How does a protein grip a surface where small, greasy side chains sit among polar ones? On this UPF0231 family protein from an unclassified Thalassotalea, the site is a helix and a neighbouring strand. Alanines and leucines offer nonpolar surface, while asparagines, glutamines and backbone groups need hydrogen-bond partners to replace the water a binder displaces.

Target sequence: MDYQFTLDFINGQPCAEFNLEHHVFGPWLESEIGTDQSKFNAVQALVNASETRSDKLQLNGKEYSLSIEEGEATVFANIICSDQDLPERLIDDVDNFDMNQTASCGVEDLLEMLSAWHQFW

Starting nanobody sequence: EVQLVESGGGLVQPGGSLRLSCAASDYTVSDLSVGWYRQAPGKGREFVAAIYTNGRTDYADSVKGRFTISRDNSKNTVYLQMNSLRAEDTAVYYCAAYVVLRTVEEYWGQGTQVTVSS

Backbone model:
């Protein structure tokens, strides 16, 4: 998982760019965590609980959510779980749609990335 | 639903000590991740310390070595021991709990005032 953190030139807010298959971590990190320590600590609580549990555990956000199951962390856009129908033209691009709406990594990689994000802000 | 009640705040001289309590009801404190936050007048809310269900702790750099977070299961309470208090520690202190069922749920107490003044 490759990422780069920068400051937005106009508003001064931290921004995150990820490699293609991890792209969704960027919007999740920027909009659901940002520089909010309580949201950062909520992720820590989720990870901690996952160490002794094998069922799917989840931190819901406004637009993106994080789930952990069996040592794998997945970020997904909440619209992928809604009752909204996909447009007909997107049916042929299902893999590209999923790549833009979900991303996964190991929990250890998530924690390392979150630590780097926390140090950046 | 978890209910949290903070106590132990008050007026103390610089260099003094206070112990804050966060008593939980309707949930066992050993199954909670608990954090302390503080907010001074005109400032944003600041992280102070956290204790997780596995016993791991985290501290803000500004309080490391002076503050200690702990849990007492027999009293269903999380404590924040604050030593070597300074004027900049003056704030309302809040505890928050994170309950991880299927999803993470966040609960907040009402806050307790700590004032460090000579």
């Amino acid at each position: 998982m490759d990422y780069q953190f920068t400051l937005d030139f106009i508003n001064g807010q931290p921004c995150a760019e990820f490699n293609l298959e991890h792209h969704v971590f960027g919007p999740w990190l920027e909009s659901e965590i940002g520089t909010d320590q309580s949201k950062f600590n909520a992720v820590q609580a989720l990870v901690n609980a996952s160490e002794t549990r094998s069922d799917k555990l989840q931190l819901n956000g406004k637009e993106y959510s994080l789930s952990i199951e069996e040592g794998e962390a997945t970020v997904f856009a909440n619209i992928i779980c809604s009752d909204q129908d996909l447009p007909e033209r997107l049916i042929d691009d299902v893999d590209n749609f999923d790549m833009n709406q979900t991303a996964s990594c190991g929990v250890e990689d998530l924690l390392e990335m979150l630590s780097a994000w926390h140090q950046f802000w | 639903e978890v209910q949290l009640v903070e106590s132990g705040g008050g007026l103390v001289q610089p260099g003094g000590s206070l112990r804050l309590s966060c008593a939980a009801s309707d949930y066992t404190v050993s199954d909670l991740s608990v954090g302390w936050y503080r907010q001074a007048p005109g400032k944003g809310r600041e992280f102070v310390a956290a204790i997780y269900t596995n016993g791991r702790t985290d501290y803000a750099d500004s309080v490391k070595g002076r503050f200690t977070i702990s849990r007492d299961n027999s009293k269903n309470t999380v404590y924040l021991q604050m030593n070597s208090l300074r004027a900049e520690d003056t704030a309302v202190y809040y505890c928050a709990a994170y309950v991880v069922l299927r999803t993470v749920e966040e609960y907040w107490g009402q806050g307790t005032q700590v004032t460090v003044s000579s």

Residues are numbered sequentially along each chain, not by an antibody convention. All structures here are computed, and every effect on binding is a judgement from the modelled interface rather than a measurement.

At the start, the nanobody's framework and CDR2 lie against the target helix, around Gln37 to Glu51. CDR3 touches both the helix and the strand, pairing its backbone with target Gln58. Each mutant is made from, and compared with, the baseline, meaning the best design so far.

## Mutant 1: T103D

Problem: What happens when T103D puts a negative charge into CDR3?

Solution: The mutant ranks worse. Binder Thr103 rests against target Gln58, but with aspartate no reliable binding arrangement emerges. Threonine's branched side chain suits an extended backbone, whereas aspartate favors it less and is costly to strip of water. Either could matter here. Thr103 stays.

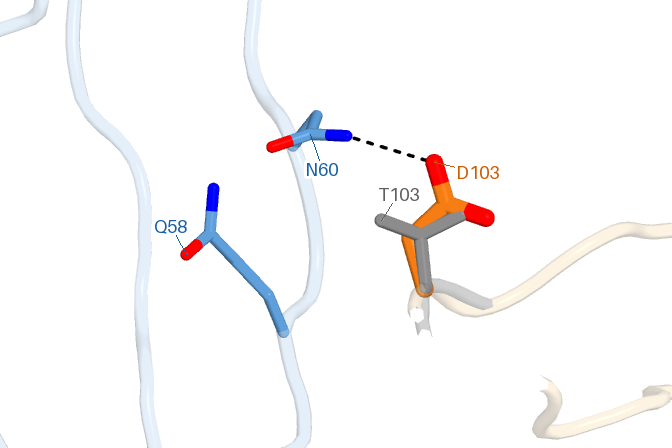
T103D beside target Gln58 and Asn60, with the old side chain gray, the new one orange and target residues blue. Throughout, dashed lines are the polar contacts of just the one model drawn; the description keeps to bonds found in a majority of the models.

## Mutant 2: V104L

Problem: V104L lengthens a nonpolar CDR3 side chain by one carbon. What follows?

Solution: Predicted binding is stronger. Binder Val104 touches target Leu46 and Leu59 and bonds backbone to backbone with Gln58. Leucine keeps all this and also reaches target Ala42, probably filling the space between helix and strand better.

Elsewhere, binder Tyr52 gains a hydrogen bond to target Asn41. Binder Thr53 loses one to target Asn48, Asn54 stops nestling against that residue, and Val100 leaves target Ala45. V104L joins the baseline.

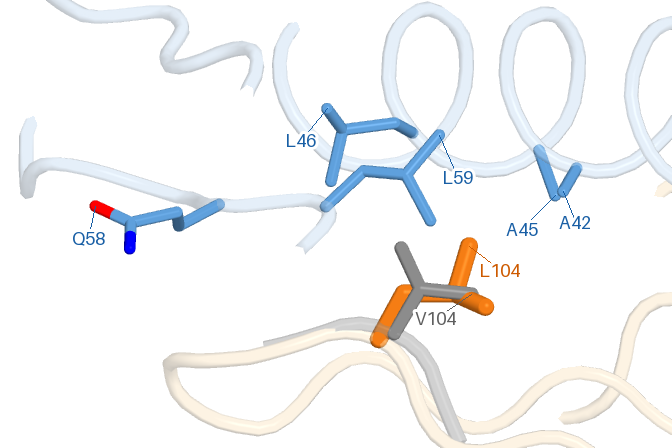
V104L among target Ala42, Ala45, Leu46, Gln58 and Leu59.

## Mutant 3: N54G

Problem: N54G removes a side chain from CDR2. Does it matter?

Solution: The ranking is essentially unchanged. In this baseline, binder Asn54 only grazes target Asn48 and Glu51, so there seems little to lose when glycine makes no lasting contact. Binder Tyr52 also drops its bond to target Asn41, and Val100 its contact with target Leu46, without evident cost. Asn54 remains.

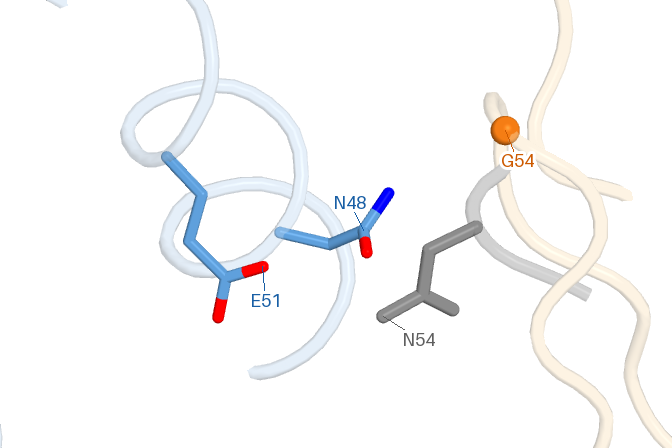
N54G near target Asn48 and Glu51.

## Mutant 4: L104R

Problem: How does CDR3 respond to L104R, which brings a long, positively charged side chain?

Solution: Predicted affinity is far lower. Binder Leu104 sits against target Ala42, Leu46 and Leu59, while the arginine mutant finds no dependable placement. Those nonpolar neighbours would offer a charged group nothing in exchange for its water, a likely reason for the drop. Leucine is retained.

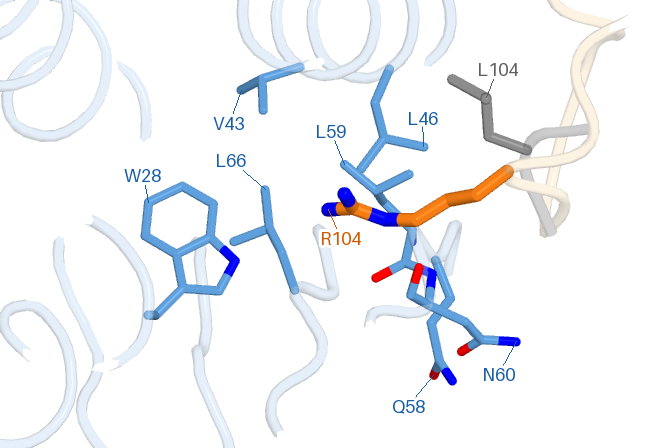
L104R laid onto the earlier design's pose, with target Trp28, Val43, Leu46, Leu59 and Leu66 among the residues drawn.

## Mutant 5: L104G

Problem: What if the same position has no side chain at all, as in L104G?

Solution: This mutant ranks far worse, and the model cannot settle on a complex. Glycine could in principle still pair with the target Gln58 backbone, but it cannot cover Ala42, Leu46 and Leu59 as leucine does, and it makes the loop floppier. Avoiding charge is apparently not enough; the space needs filling. The baseline stands.

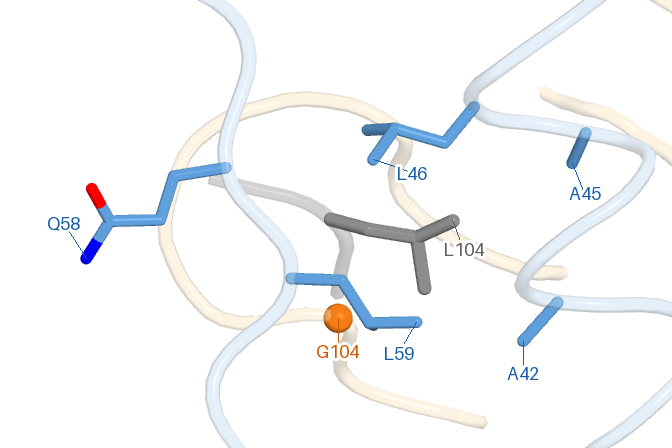
L104G facing target Ala42, Ala45, Leu46, Gln58 and Leu59.

## Mutant 6: V100Y

Problem: V100Y trades a small branched side chain in CDR3 for an aromatic ring. What is the effect?

Solution: The nanobody is predicted to bind far more weakly. Binder Val100 fits against target Leu46, Ala49 and Leu57, and its backbone hydrogen-bonds to target Arg53. With tyrosine, the docking becomes uncertain. The ring is plausibly too large for this spot, and valine is kept.

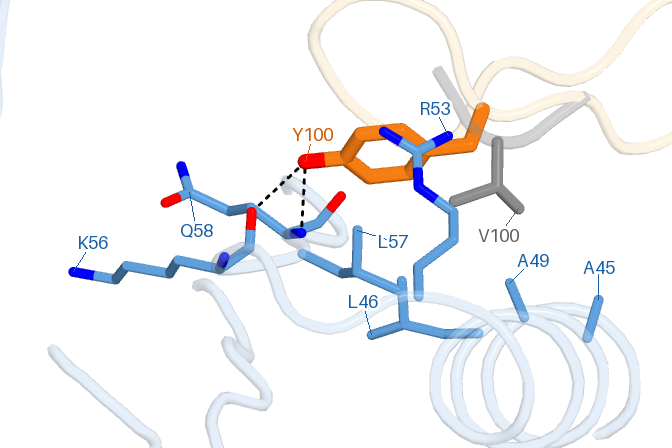
V100Y with target Ala45, Leu46, Ala49, Arg53 and Leu57 nearby.

## Mutant 7: T53I

Problem: In CDR2, T53I replaces a hydroxyl with an ethyl group. How does the design fare?

Solution: It ranks better. Binder Thr53 merely brushes target Asn48, whereas isoleucine leans on target Ala49 and makes a backbone hydrogen bond to Asn48. Binder Asn54 regains its own backbone bond to Asn48 as well. Nonpolar contact with the alanine probably seats the loop so that these bonds can form. T53I is carried forward.

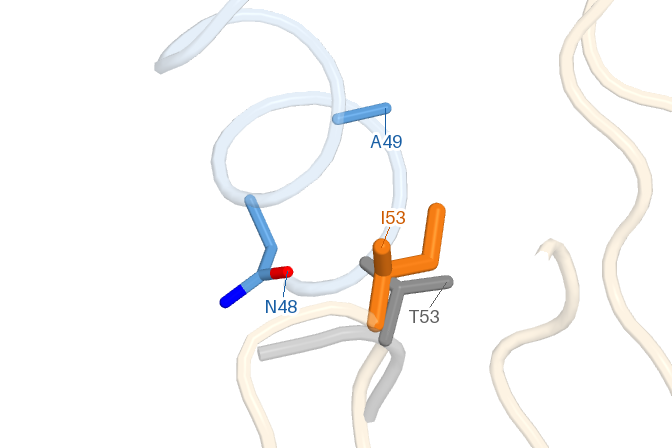
T53I beside target Asn48 and Ala49.

## Mutant 8: S33Q

Problem: What does a longer polar side chain do in CDR1, with S33Q?

Solution: Predicted binding is much weaker. Binder Ser33 hardly meets target Ala45, while glutamine presses against it and hydrogen-bonds to the backbone of target Asn41. But CDR2 gives up contacts: binder Tyr52 with target Gln44, Ile53 with target Ala49, and the Asn54 backbone with target Asn48. The larger residue may prop CDR2 away from the helix, so a local gain becomes an overall loss. Ser33 stays.

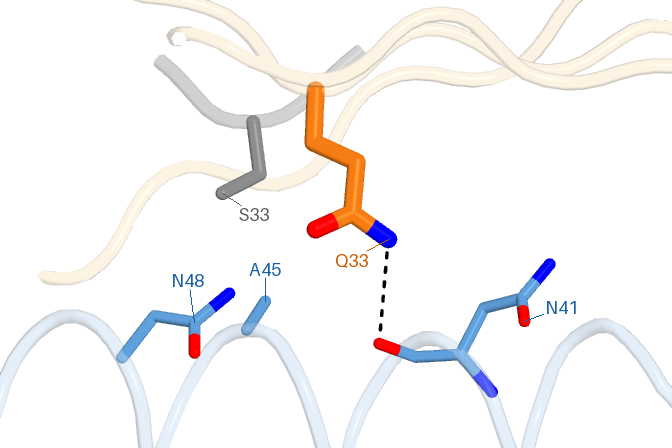
S33Q near target Asn41, Ala45 and Asn48.

## Mutant 9: I53F

Problem: I53F makes a nonpolar CDR2 residue larger and aromatic. What results?

Solution: The mutant ranks far worse. Phenylalanine still touches target Ala49 and also lies against Asn48, but isoleucine's backbone hydrogen bond to Asn48 is gone. Since isoleucine outdoes both threonine and phenylalanine, this position seems to need a nonpolar group compact enough to let the backbone approach. Ile53 is retained.

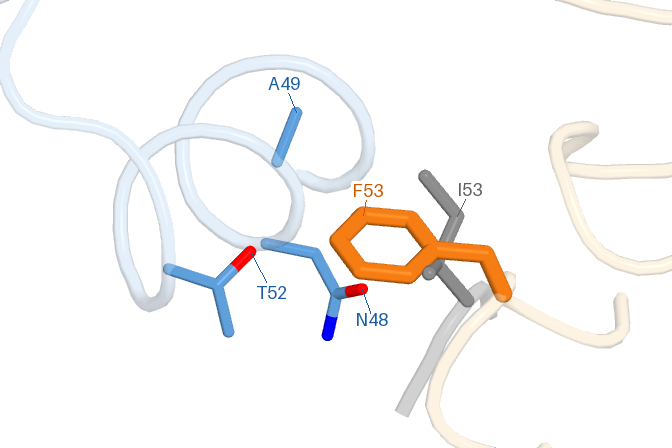
I53F alongside target Asn48, Ala49 and Thr52.

## Mutant 10: N54H

Problem: How does a polar ring compare with an amide in CDR2, as in N54H?

Solution: Predicted affinity is about the same. Binder Asn54 now lies against target Asn48 and hydrogen-bonds to it and to Glu51. Histidine keeps the backbone bond to Asn48, bonds to that residue's own backbone, and touches target Asn48, Glu51 and Thr52, but lacks the Glu51 bond. Together with the glycine result, this suggests a tolerant position. The baseline keeps asparagine.

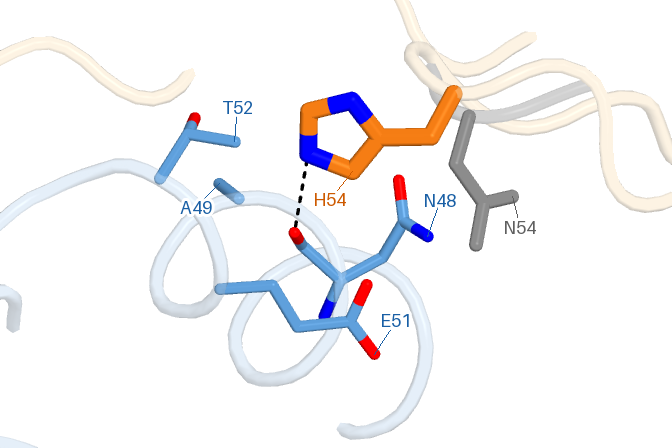
N54H with target Asn48, Ala49, Glu51 and Thr52.

## Mutant 11: V100M

Problem: V100M offers CDR3 a flexible, unbranched, nonpolar side chain. What happens?

Solution: Predicted affinity falls steeply. Binder Val100 contacts target Ala49 and Leu57 and bonds through its backbone to Arg53, but methionine yields no trustworthy complex. Both methionine and tyrosine are longer than valine and lack its branch next to the backbone, so shape probably counts for more than greasiness alone. Valine stays.

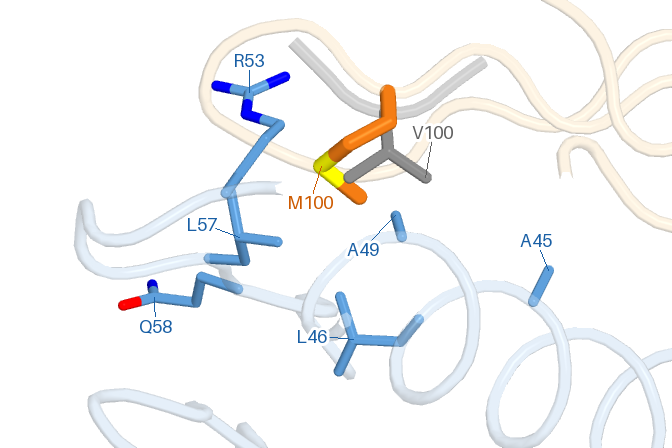
V100M among target Ala45, Leu46, Ala49, Arg53 and Leu57.

## Mutant 12: Y52L

Problem: What comes of Y52L, which exchanges a CDR2 aromatic ring for an aliphatic side chain?

Solution: The mutant is predicted to bind more weakly. Binder Tyr52 spreads across target Gln44, Ala45 and Asn48, and leucine reaches only Asn48. A broad, flat ring seems better able to span successive turns of the helix. Tyr52 is kept.

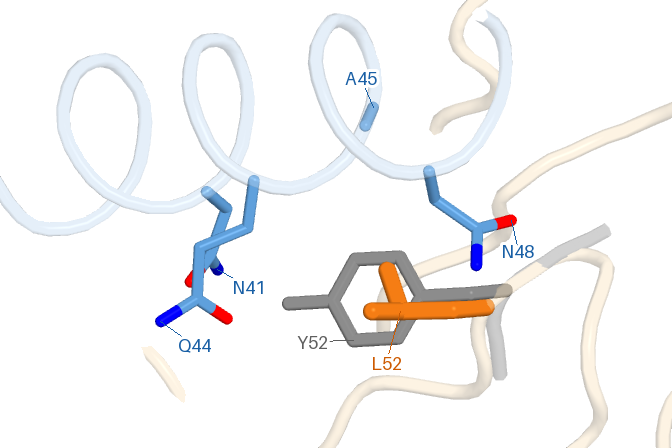
Y52L facing target Asn41, Gln44, Ala45 and Asn48.

## Mutant 13: D58E+L101T

Problem: D58E+L101T lengthens an acidic residue in CDR2 and puts a smaller, polar one in CDR3. How does the pair perform?

Solution: Predicted binding is stronger. Binder Asp58 has no lasting target contact, while the longer glutamate reaches target Gln44 and hydrogen-bonds to it. Binder Thr101 keeps the backbone bond that leucine makes to target Arg53, and binder Leu104 gains contact with target Ala45. Because the mutations arrive together, neither can take the credit alone. Both enter the baseline.

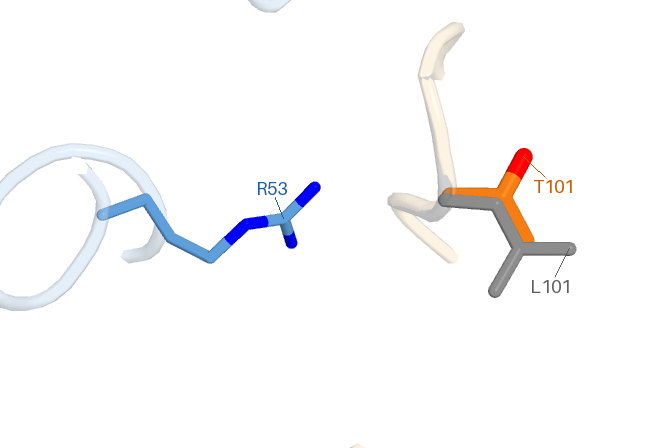
The L101T mutation beside target Arg53.

## Mutant 14: T57I

Problem: T57I makes another CDR2 threonine nonpolar. What does that do?

Solution: The ranking holds level. Neither threonine nor isoleucine at binder position 57 touches the target consistently, so the added carbon has no partner there. The bond from binder Glu58 to target Gln44 disappears without a clear penalty, hinting that it is dispensable. Thr57 remains.

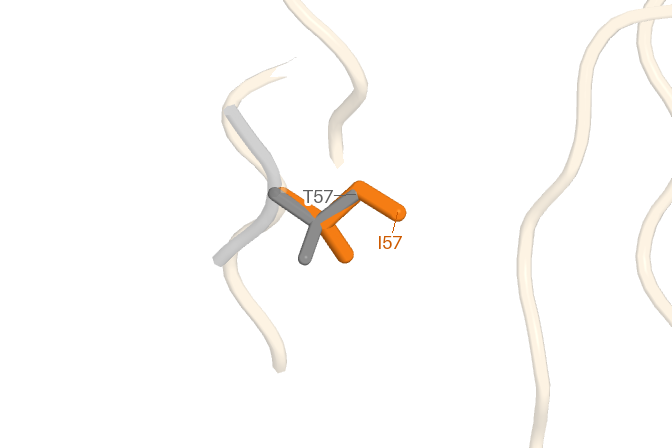
T57I, with no target residue close enough to be drawn.

## Mutant 15: L104H

Problem: With L104H, CDR3 receives a ring of roughly leucine's size. What is the outcome?

Solution: The design ranks far worse. Binder Leu104 now covers target Ala42, Ala45, Leu46 and Leu59 while pairing with the Gln58 backbone, and histidine leaves no convincing bound arrangement. Its flat, polar ring is presumably a poor match for these neighbours. Of the residues tried here, only the aliphatic valine and leucine support a well-defined complex. Leu104 stays.

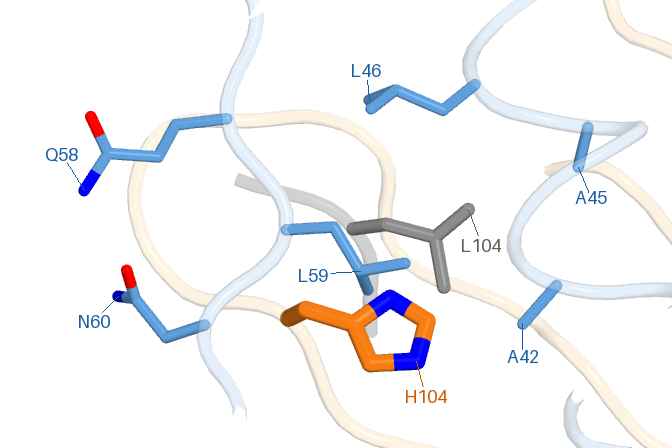
L104H among target Ala42, Ala45, Leu46, Gln58 and Leu59.

## Mutant 16: T103V

Problem: T103V swaps a CDR3 hydroxyl for a methyl group while preserving shape. Does it make a difference?

Solution: Predicted binding is little changed. Both residues only skim target Gln58 and Asn60. Binder Glu58 loses its bond to target Gln44, and Leu104 its contact with target Ala45, at no apparent cost. The hydroxyl seems unnecessary, so aspartate's earlier setback more likely reflects its charge or its different shape. Threonine is retained.

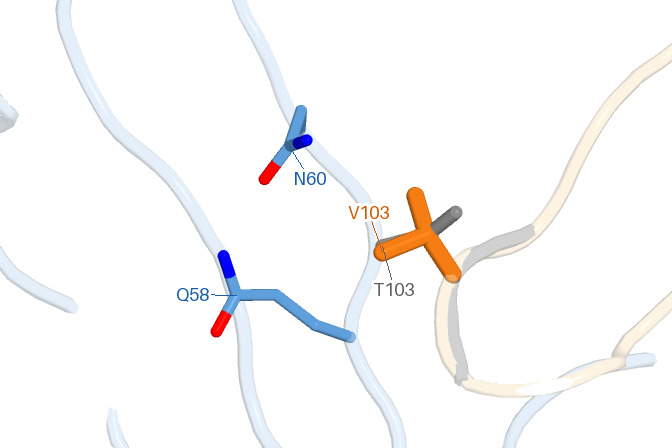
T103V near target Gln58 and Asn60.

## Mutant 17: R102P+E106K

Problem: R102P+E106K introduces a proline and reverses a charge, both in CDR3. What follows?

Solution: Predicted affinity is far lower, and the nanobody has no well-defined position on the target. In the baseline, binder Arg102 pairs backbone to backbone with target Gln58, and Glu106 lightly touches target Ser38 and Lys39. Proline lacks a backbone NH and may disrupt the pairing, while the new lysine may repel Lys39. Their effects cannot be separated, and neither is kept.

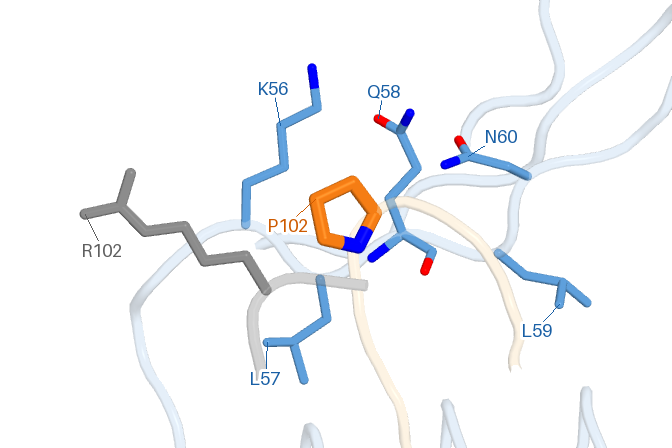
R102P laid onto the earlier design's pose, beside target Lys56, Leu57, Gln58, Leu59 and Asn60.

## What the target wants

The best design overall carries T53I+D58E+L101T+V104L. It ranks far better than the start, and its interface is predicted with confidence.

Final nanobody sequence: EVQLVESGGGLVQPGGSLRLSCAASDYTVSDLSVGWYRQAPGKGREFVAAIYINGRTEYADSVKGRFTISRDNSKNTVYLQMNSLRAEDTAVYYCAAYVVTRTLEEYWGQGTQVTVSS

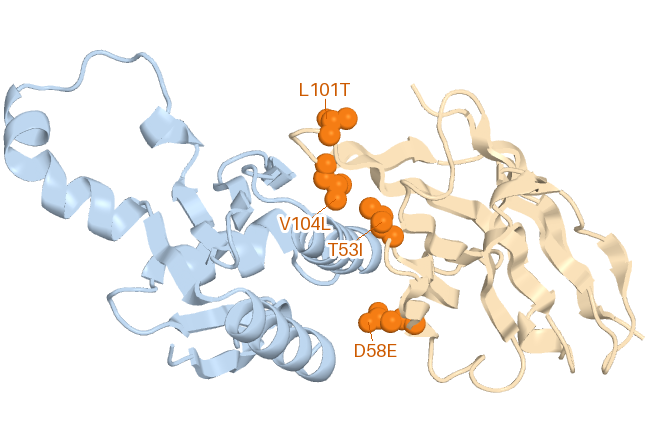
The final complex, with the target pale blue, the binder pale orange and side chains that differ from the start as orange spheres.

The predictions favor well-fitted aliphatic side chains on the target's nonpolar patches: binder Leu104 against Ala42, Ala45, Leu46 and Leu59, binder Val100 against Ala49 and Leu57, and binder Ile53 against Ala49. Backbone hydrogen bonds surround them, from binder positions 102 and 104 to target Gln58, from 100 and 101 to target Arg53, and from 53 and 54 to target Asn48.

Along the helix, the predictions prefer tyrosine to leucine at binder position 52. Binder Tyr37, Phe47, Tyr98 and Trp108 add further aromatic contact, though none is varied. Glu58 and Thr101 are supported only as a pair, and binder positions 54 and 57 appear forgiving.

What the predictions disfavor is charge, a polar ring or a missing side chain at binder position 104, longer side chains at 100, an aromatic ring at 53, glutamine in place of the small Ser33, and proline at 102 combined with lysine at 106. At 103, they favor a neutral, branched residue over aspartate.